The target is a PqqD family protein from Ignavibacteriales.

Target sequence: MAKKEKPVLNYLELTPVYIVDFIDEGGMVTVLEPKFKKEWLKKLLKPVMKHENLKVRLDEIGSATWRLINGERKVQDIVNELVRIFGEKIDPADLRTTKFLTGLMHHDYITFKELTKERKY

Starting binder sequence: QSELEEFLEELFRILPPRGPWFEPEDEEEEEEKYEEAYEISKYFGEEYGELDISNKEKFSELMDKVFEEREKNQ

Computed backbone of the complex, before any changes:
């Protein structure tokens, strides 16, 4: 069903933003992912959890990508900068970068400013 | 069904893997996460009364079924 109620945004034109906490140590990023997101589960399971967050480590390329997310860079800008840093190591860069960012969104680590409404974060 | 399913879906996120550009987890890290998932599941079952995961073997069987179902839906 192709409804044109909203313009279809080019993924490369979207602006990612973090929605979780993280640790940056020497350029290597560890994302702090909540173990449970539903409040009733957090409340129920608090006594058995030592820490409420998982530490999810990104590798060198993932960390560099994460650090380029500043709430102003569009995905295209991030891809261009990654190509400058890593060259052919990440080729095809736009496909790999968008796949990674999609993964981050599915884990609720990021959202995109252009998709955000008052009922999102 | 809804509450148990919500629990299992969120518990599943504790377990690896994450994919490309994430640091790979070694066997020891995976075991630690599996152990934690088991302890949380045991606690949930005691408080909620719907899981029969009285030992790690039953927990492992449950998680195998969850992973199998996840692969079928990919």
């Amino acid at each position: 069903m192709a409804k044109k109620e909203k313009p279809v945004l080019n993924y490369l034109e979207l602006t990612p933003v973090y929605i979780v906490d993280f640790i940056d140590e020497g350029g290597m990023v560890t994302v702090l992912e909540p173990k449970f997101k539903k409040e009733w589960l957090k409340k129920l399971l608090k006594p058995v959890m030592k820490h409420e967050n998982l530490k999810v480590r990104l590798d060198e390329i993932g960390s560099a990508t994460w650090r380029l997310i500043n709430g102003e860079r569009k995905v295209q800008d991030i891809v261009n900068e990654l190509v400058r840093i890593f060259g052919e190591k990440i080729d095809p860069a736009d496909l790999r970068t968008t796949k990674f960012l999609t993964g981050l969104m599915h884990h609720d680590y990021i959202t995109f400013k252009e998709l955000t409404k008052e009922r999102k974060y | 069904q809804s509450e148990l399913e919500e629990f299992l879906e969120e518990l599943f996120r504790i377990l690896p893997p994450r994919g490309p550009w994430f640091e790979p987890e070694d066997e020891e890290e995976e075991e630690e996460k599996y152990e934690e998932a088991y302890e949380i599941s045991k606690y949930f079952g005691e408080e909620y009364g719907e899981l029969d995961i009285s030992n790690k073997e039953k927990f492992s069987e449950l998680m195998d079924k969850v992973f199998e179902e996840r692969e079928k839906n990919q």

All structures and effects on binding described here are computed, and none has been tested by experiment.

## Candidate 1: Positions 3 and 40

The binder's Glu3 changes to Pro and Ile40 to Phe. Glu3 rests against target Trp40, while Ile40, in the second helix, touches target Phe36 and Leu45. According to the model, the pair likely enhances binding, and this candidate becomes the current lead.

Pro3 retains the tryptophan contact. Phe40 keeps both partners and also reaches target Val48 and Met49. The larger ring plausibly covers more of this nonpolar patch, although Pro3 may share the credit.

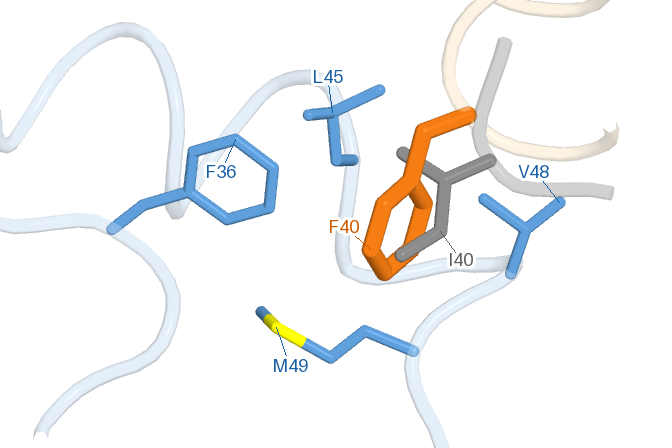
Ile40 to Phe near target Phe36, Leu45, Val48 and Met49, with the old side chain gray, the new one orange and target residues blue. These views use one predicted model apiece and draw its polar contacts as dashes; the text counts only contacts that most of the models share.

## Candidate 2: Positions 20 and 44

The replacements are Pro20 to Met and Phe44 to Glu. Pro20, in the binder's loop, grazes target Phe100; Phe44, in the second helix, lies against target Trp40, Leu41 and Leu44. For this variant, predicted binding strength shrinks sharply, and the lead stands.

The model cannot place the binder reliably. Burying a carboxylate among hydrophobic side chains is a likely cost, though Met20 may also contribute.

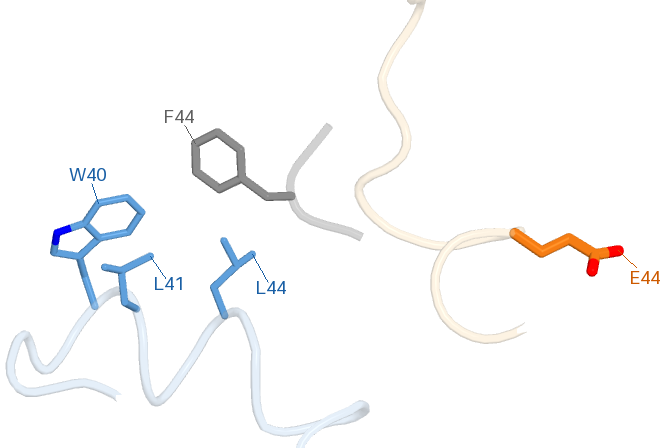
Phe44 to Glu, overlaid on the earlier pose, with target Trp40, Leu41 and Leu44.

## Candidate 3: Positions 14 and 21

Ile14 changes to Leu and Trp21 to Phe. In the first helix, Ile14 touches target Lys35. The loop's Trp21 nestles among target Ile61, Leu82, Ile90, Arg96, Thr97 and Phe100, with a backbone hydrogen bond to Asp59. The computed verdict is that the change is inconsequential, so neither replacement is kept.

Leu14 adds target Leu54. Phe21 loses target Leu82 and Thr97 but gains Gly62 and preserves the rest, suggesting that a smaller aromatic ring can serve this pocket.

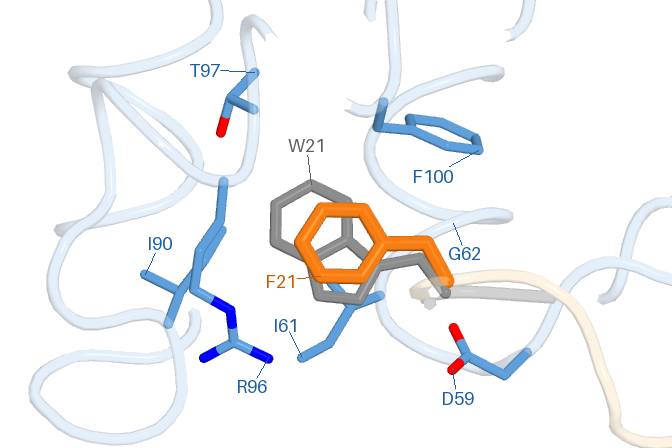
Trp21 to Phe among target Asp59, Ile61, Gly62, Ile90, Arg96, Thr97 and Phe100.

## Candidate 4: Positions 25, 29 and 44

Here Glu25 changes to Gln, Glu29 to Lys and Phe44 to Leu. Glu25 brushes target Arg57, Glu29 forms a salt bridge with it, and Phe44 meets target Trp40, Leu41 and Leu44. Following these replacements, the target is expected to be bound far worse than by the current lead, which stays.

No dependable pose emerges. Lysine may repel the arginine that glutamate attracted, and leucine may underfill the space left by the ring; these effects cannot be separated.

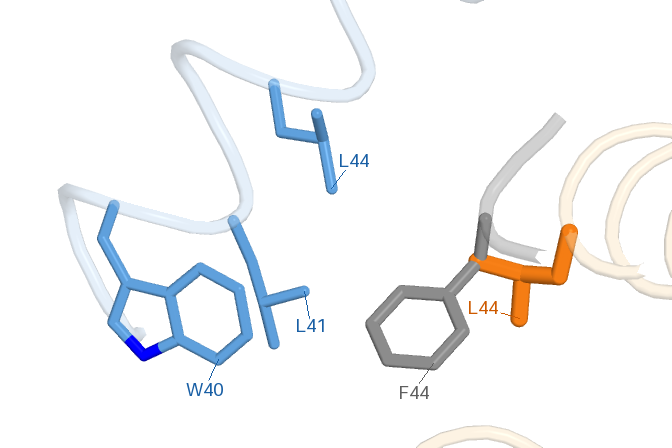
Phe44 to Leu, superimposed on the earlier pose, beside target Trp40, Leu41 and Leu44.

## Candidate 5: Positions 22 and 36

Phe22 changes to Leu and Glu36 to Asp. From the loop, Phe22 contacts target Val56, Leu58, Phe100, Leu104 and Tyr109. In the second helix, Glu36 lies along target Lys35 and pairs with its charge. With both installed, the candidate is predicted to be a markedly inferior binder and is set aside.

Asp36 keeps the salt bridge but not the packing. Leu22 reaches only target Val56 and Leu58, so an incompletely filled hydrophobic pocket is the likelier cause.

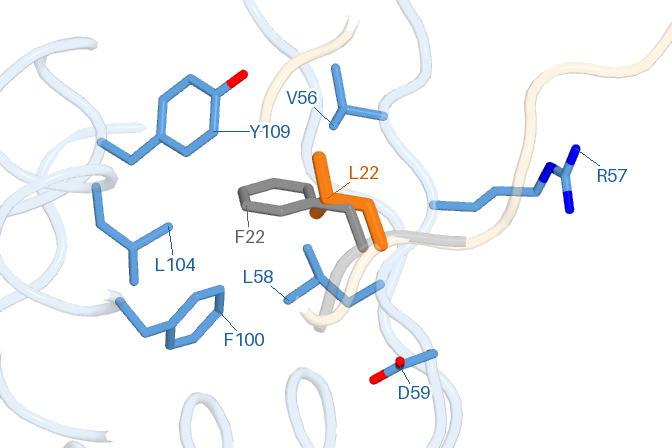
Phe22 to Leu, with target Val56, Leu58, Phe100, Leu104 and Tyr109 among the surrounding residues.

## Candidate 6: Positions 3 and 18

The replacements are Pro3 to Ala and Arg18 to Ile. Pro3 touches target Trp40. The loop's Arg18 forms a salt bridge with target Glu33, leans on His107 and hydrogen-bonds to Tyr109. Modeled binding afterward is weaker, and the lead is unchanged.

Ala3 still meets the tryptophan, but Ile18 finds no lasting partner. The loss probably arises there, since isoleucine lacks arginine's reach, charge and hydrogen-bond donors.

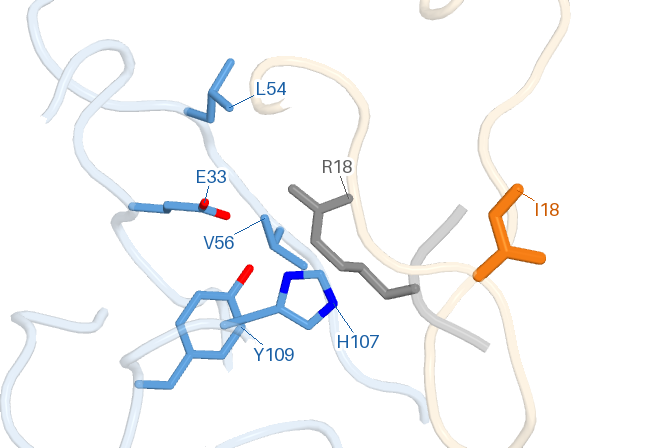
Arg18 to Ile near target Glu33, Leu54, Val56, His107 and Tyr109.

## Candidate 7: Positions 10, 20 and 70

Glu10 changes to Asp, Pro20 to Gly and Arg70 to Lys. In the first helix, Glu10 touches target Phe36 and Leu41 and hydrogen-bonds to the backbone of Lys37 and Lys38. Pro20 skims target Phe100, and Arg70, in the third helix, has no stable contact. The model indicates that the trio likely enhances binding, and all three enter the current lead.

Asp10 retains only target Phe36 and the Lys37 bond, Gly20 grazes target Asp59, and Lys70 stays free. Nearby, the binder's Trp21 gains target Gly62, and its Glu23 gains Asp59. Glycine's flexibility may let the loop settle, but no replacement is tested alone.

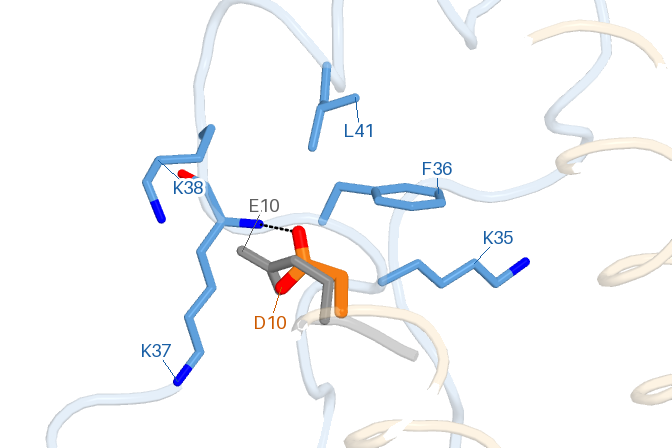
Glu10 to Asp beside target Lys35, Phe36, Lys37, Lys38 and Leu41.

## Candidate 8: Positions 6, 18 and 33

The binder's Glu6 changes to Tyr, Arg18 to Pro and Lys33 to Arg. Glu6 packs against and hydrogen-bonds to target Trp40, Arg18 engages target Glu33, His107 and Tyr109, and Lys33 touches target Leu54. Expected binding strength falls steeply for this variant, so the lead remains.

The binder's placement becomes uncertain. Like isoleucine, proline cannot supply arginine's polar interactions, and it may also distort the loop. The other replacements could add to the loss.

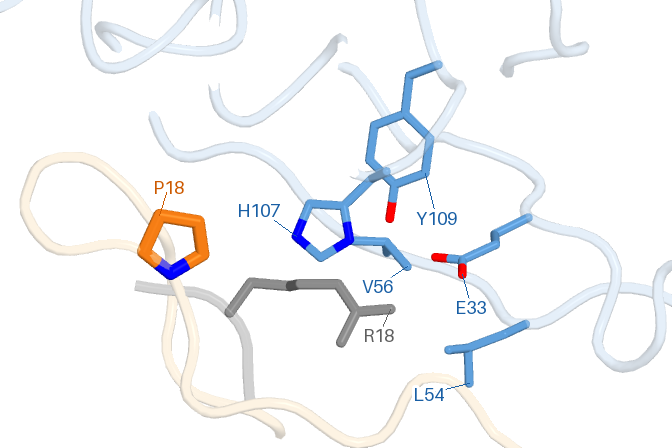
Arg18 to Pro, overlaid on the earlier pose, with target Glu33, Leu54, Val56, His107 and Tyr109.

## Candidate 9: Positions 26 and 42

Asp26, in the loop, changes to Ser, and Lys42, in the second helix, to Gln. Neither original residue holds a contact with the target. The prediction rates the pair as neutral, and it is not carried forward.

The new side chains also stay clear of the target, which presumably explains why these charges are dispensable.

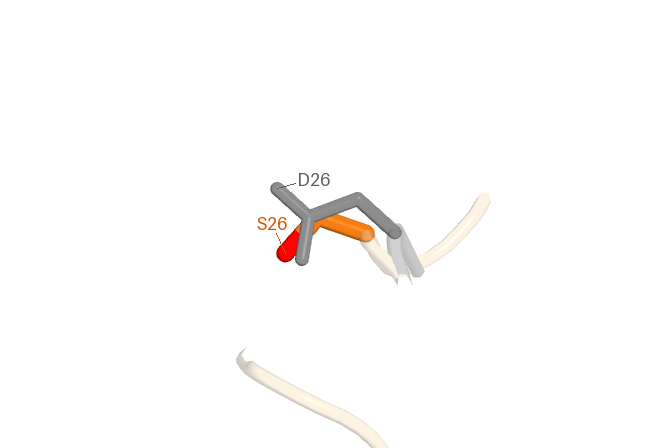
Asp26 to Ser, with no target residue close enough to draw.

## Candidate 10: Positions 21 and 22

Trp21 changes to Gln and Phe22 to Met. Trp21 occupies the pocket around target Ile61, Ile90 and Phe100, while Phe22 meets target Val56, Leu58, Phe100 and Tyr109. After this change, the model expects the target to be held much more poorly than by the current lead, which is retained.

Neither new residue maintains a contact, and the binder's Arg18 loses its partners too. The two rings together appear to anchor the loop, a role that polar glutamine and flexible methionine fail to reproduce.

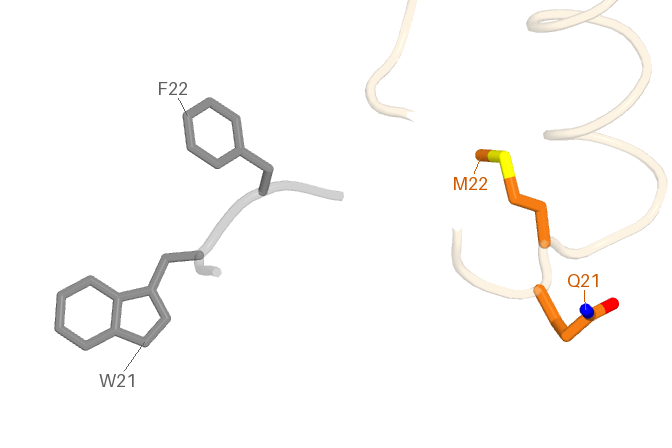
Trp21 to Gln and Phe22 to Met, with the old binder overlaid on the new pose and no target residue close enough to draw.

## Candidate 11: Positions 7 and 44

The replacements are Phe7 to Trp and Phe44 to Met. From the first helix, Phe7 contacts target Phe36, Leu41 and Leu45; Phe44 adjoins it at target Leu41 and also meets Trp40 and Leu44. So modified, the design is computed to be a far inferior binder and is dropped.

No trustworthy pose results, although both residues remain hydrophobic. Shape may matter: tryptophan could crowd the site, while methionine lacks a broad, flat face.

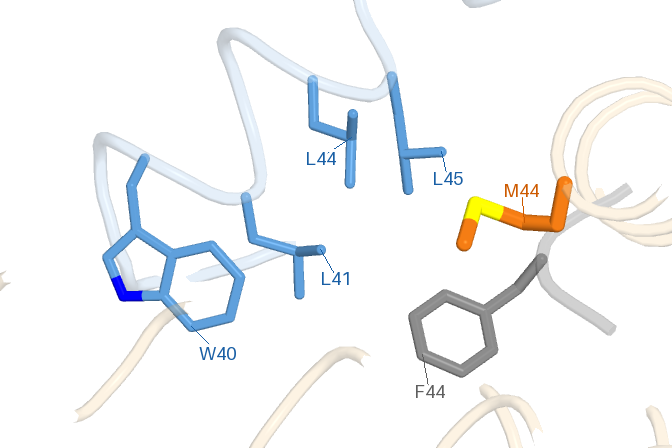
Phe44 to Met with target Trp40, Leu41, Leu44 and Leu45.

## Candidate 12: Positions 10 and 23

Asp10 returns to Glu, and Glu23 changes to Tyr. Asp10 touches target Phe36 and bonds to the Lys37 backbone. The loop's Glu23 lies against target Arg57 and Asp59, with a backbone-to-backbone hydrogen bond to Arg57. Predicted binding is about the same, and the lead stands.

Glu10 recovers target Leu41 and the Lys38 bond without evident benefit, hinting that either acid serves. Tyr23 preserves its predecessor's contacts, probably because the hydrogen bond needs no particular side chain.

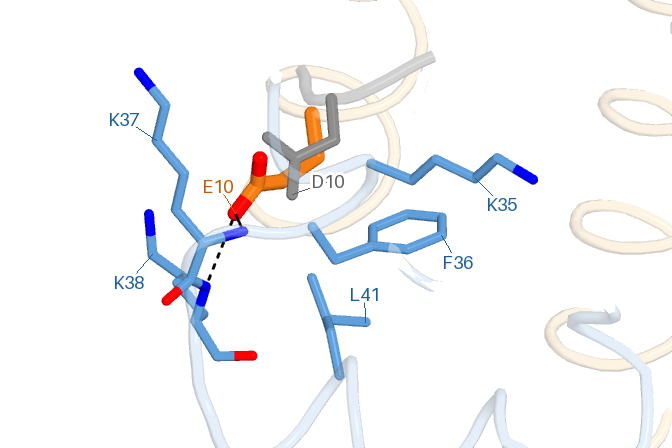
Asp10 to Glu beside target Lys35, Phe36, Lys37, Lys38 and Leu41.

## Candidate 13: Positions 14 and 36

Ile14 and Glu36 each change to Asn. Both touch target Lys35, and Glu36 also forms a salt bridge with it. By the model's account, the pair likely diminishes binding greatly, and it is discarded.

The complex has no well-defined arrangement. Asparagine removes the charge at position 36 and the nonpolar surface that isoleucine or leucine provides at position 14; either loss could be responsible.

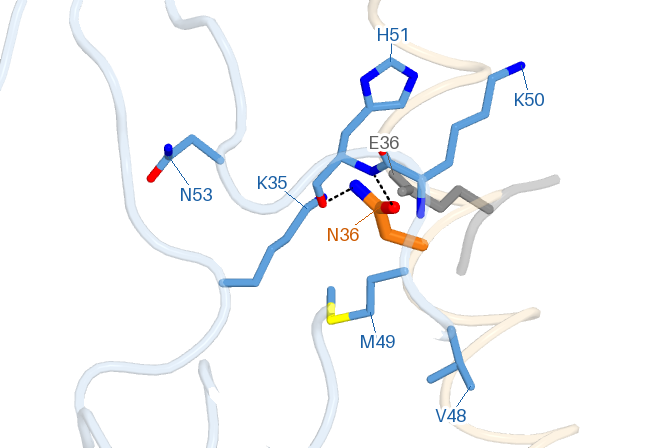
Glu36 to Asn near target Lys35, Val48, Met49, Lys50, His51 and Asn53.

## Candidate 14: Positions 16 and 48

Pro16 changes to Val and Tyr48 to Met. The loop's Pro16 has no persistent target contact, while Tyr48, in the second helix, touches target Trp40 and Leu44. Computed binding strength grows for this variant, making it the current lead.

Val16 remains free, and Met48 retains only target Leu44. The binder's Ile14 gains target Phe36 and Leu54, while its Lys33 and Tyr43 lose contacts. These mixed shifts do not clearly explain the gain.

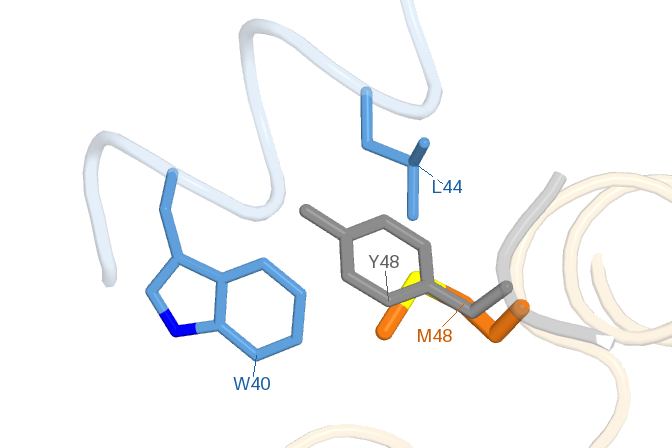
Tyr48 to Met beside target Trp40 and Leu44.

## Candidate 15: Positions 60 and 61

The binder's Ser60 and Glu61 both change to Ala. They sit in the third helix, with no regular target contact. The modeled effect is negligible, and the lead is kept.

Neither alanine engages the target. The binder's Phe22 picks up target Leu104, apparently to little effect.

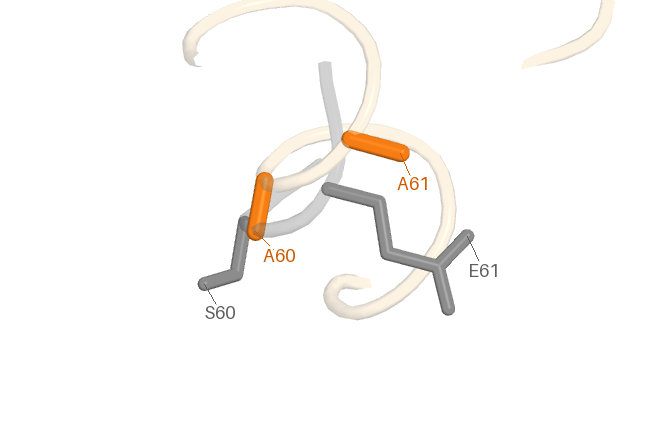
Ser60 to Ala and Glu61 to Ala, with no target residue within drawing range.

## Candidate 16: Positions 29, 36 and 40

Glu29 changes to Ser, Glu36 to Asp and Phe40 to Asp. The glutamates form salt bridges with target Arg57 and Lys35, respectively; Phe40 covers target Lys35, Phe36, Val48 and Met49. Following these replacements, the target is predicted to be bound less well than by the current lead, so none is adopted.

Both original salt bridges disappear. Asp40 forms its own with target Lys35 and still touches Phe36, but loses Val48 and Met49. One new charge pair seemingly cannot repay the combined losses.

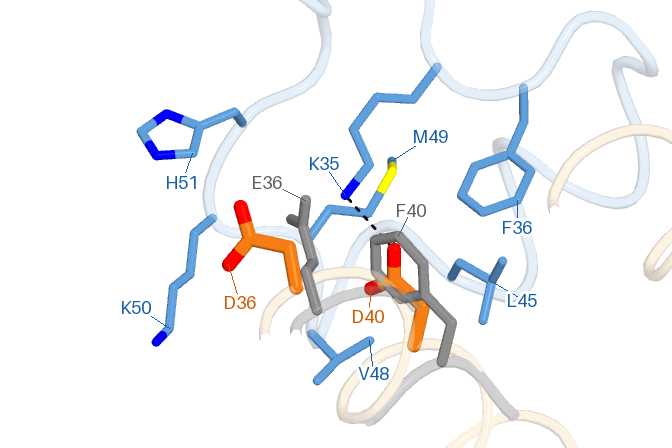
Phe40 to Asp and Glu36 to Asp near target Lys35, Phe36, Leu45, Val48, Met49, Lys50 and His51.

## The resulting design

Candidate 14 is the best overall, with a confidently modeled interface and far better predicted binding than the starting design. It carries Pro3, Asp10, Val16, Gly20, Phe40, Met48 and Lys70.

Final binder sequence: QSPLEEFLEDLFRILVPRGGWFEPEDEEEEEEKYEEAYEFSKYFGEEMGELDISNKEKFSELMDKVFEEKEKNQ

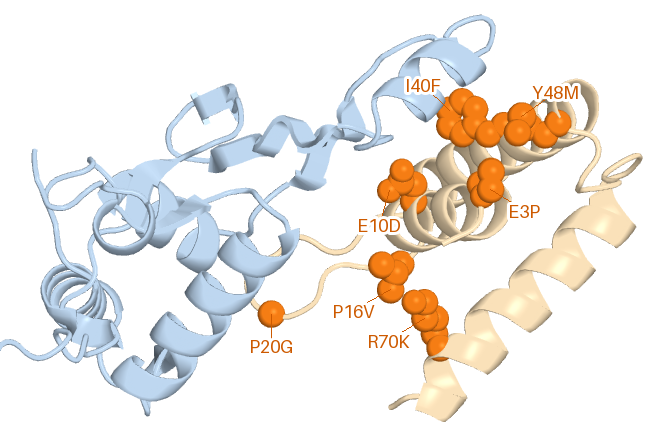
The final complex, with the target pale blue, the binder pale orange and side chains that differ from the start as orange spheres.

## What the target asks of a binder

Because replacements come in groups, preferences at single positions are inferences. The predictions favor aromatic side chains in two regions. In the binder's loop, Trp or Phe at 21 and Phe at 22 fill the pockets around target Phe100. On the binder's helices, Phe7, Phe40 and Phe44 cover the nonpolar surface running from target Phe36 to Met49, supported by Ile or Leu at 14.

Around these regions, the predictions favor complementary polar groups: binder Arg18 for target Glu33, binder Glu29 for target Arg57, binder Glu36 for target Lys35, and Asp or Glu at 10 for the target's Lys37 backbone. Binder positions 23, 26, 42, 60 and 61 appear tolerant.

The changes to avoid, on this modeled evidence, are placing polar groups on the hydrophobic patches, removing or reversing paired charges, and trading the rings at 22 or 44 for nonaromatic side chains, even hydrophobic ones.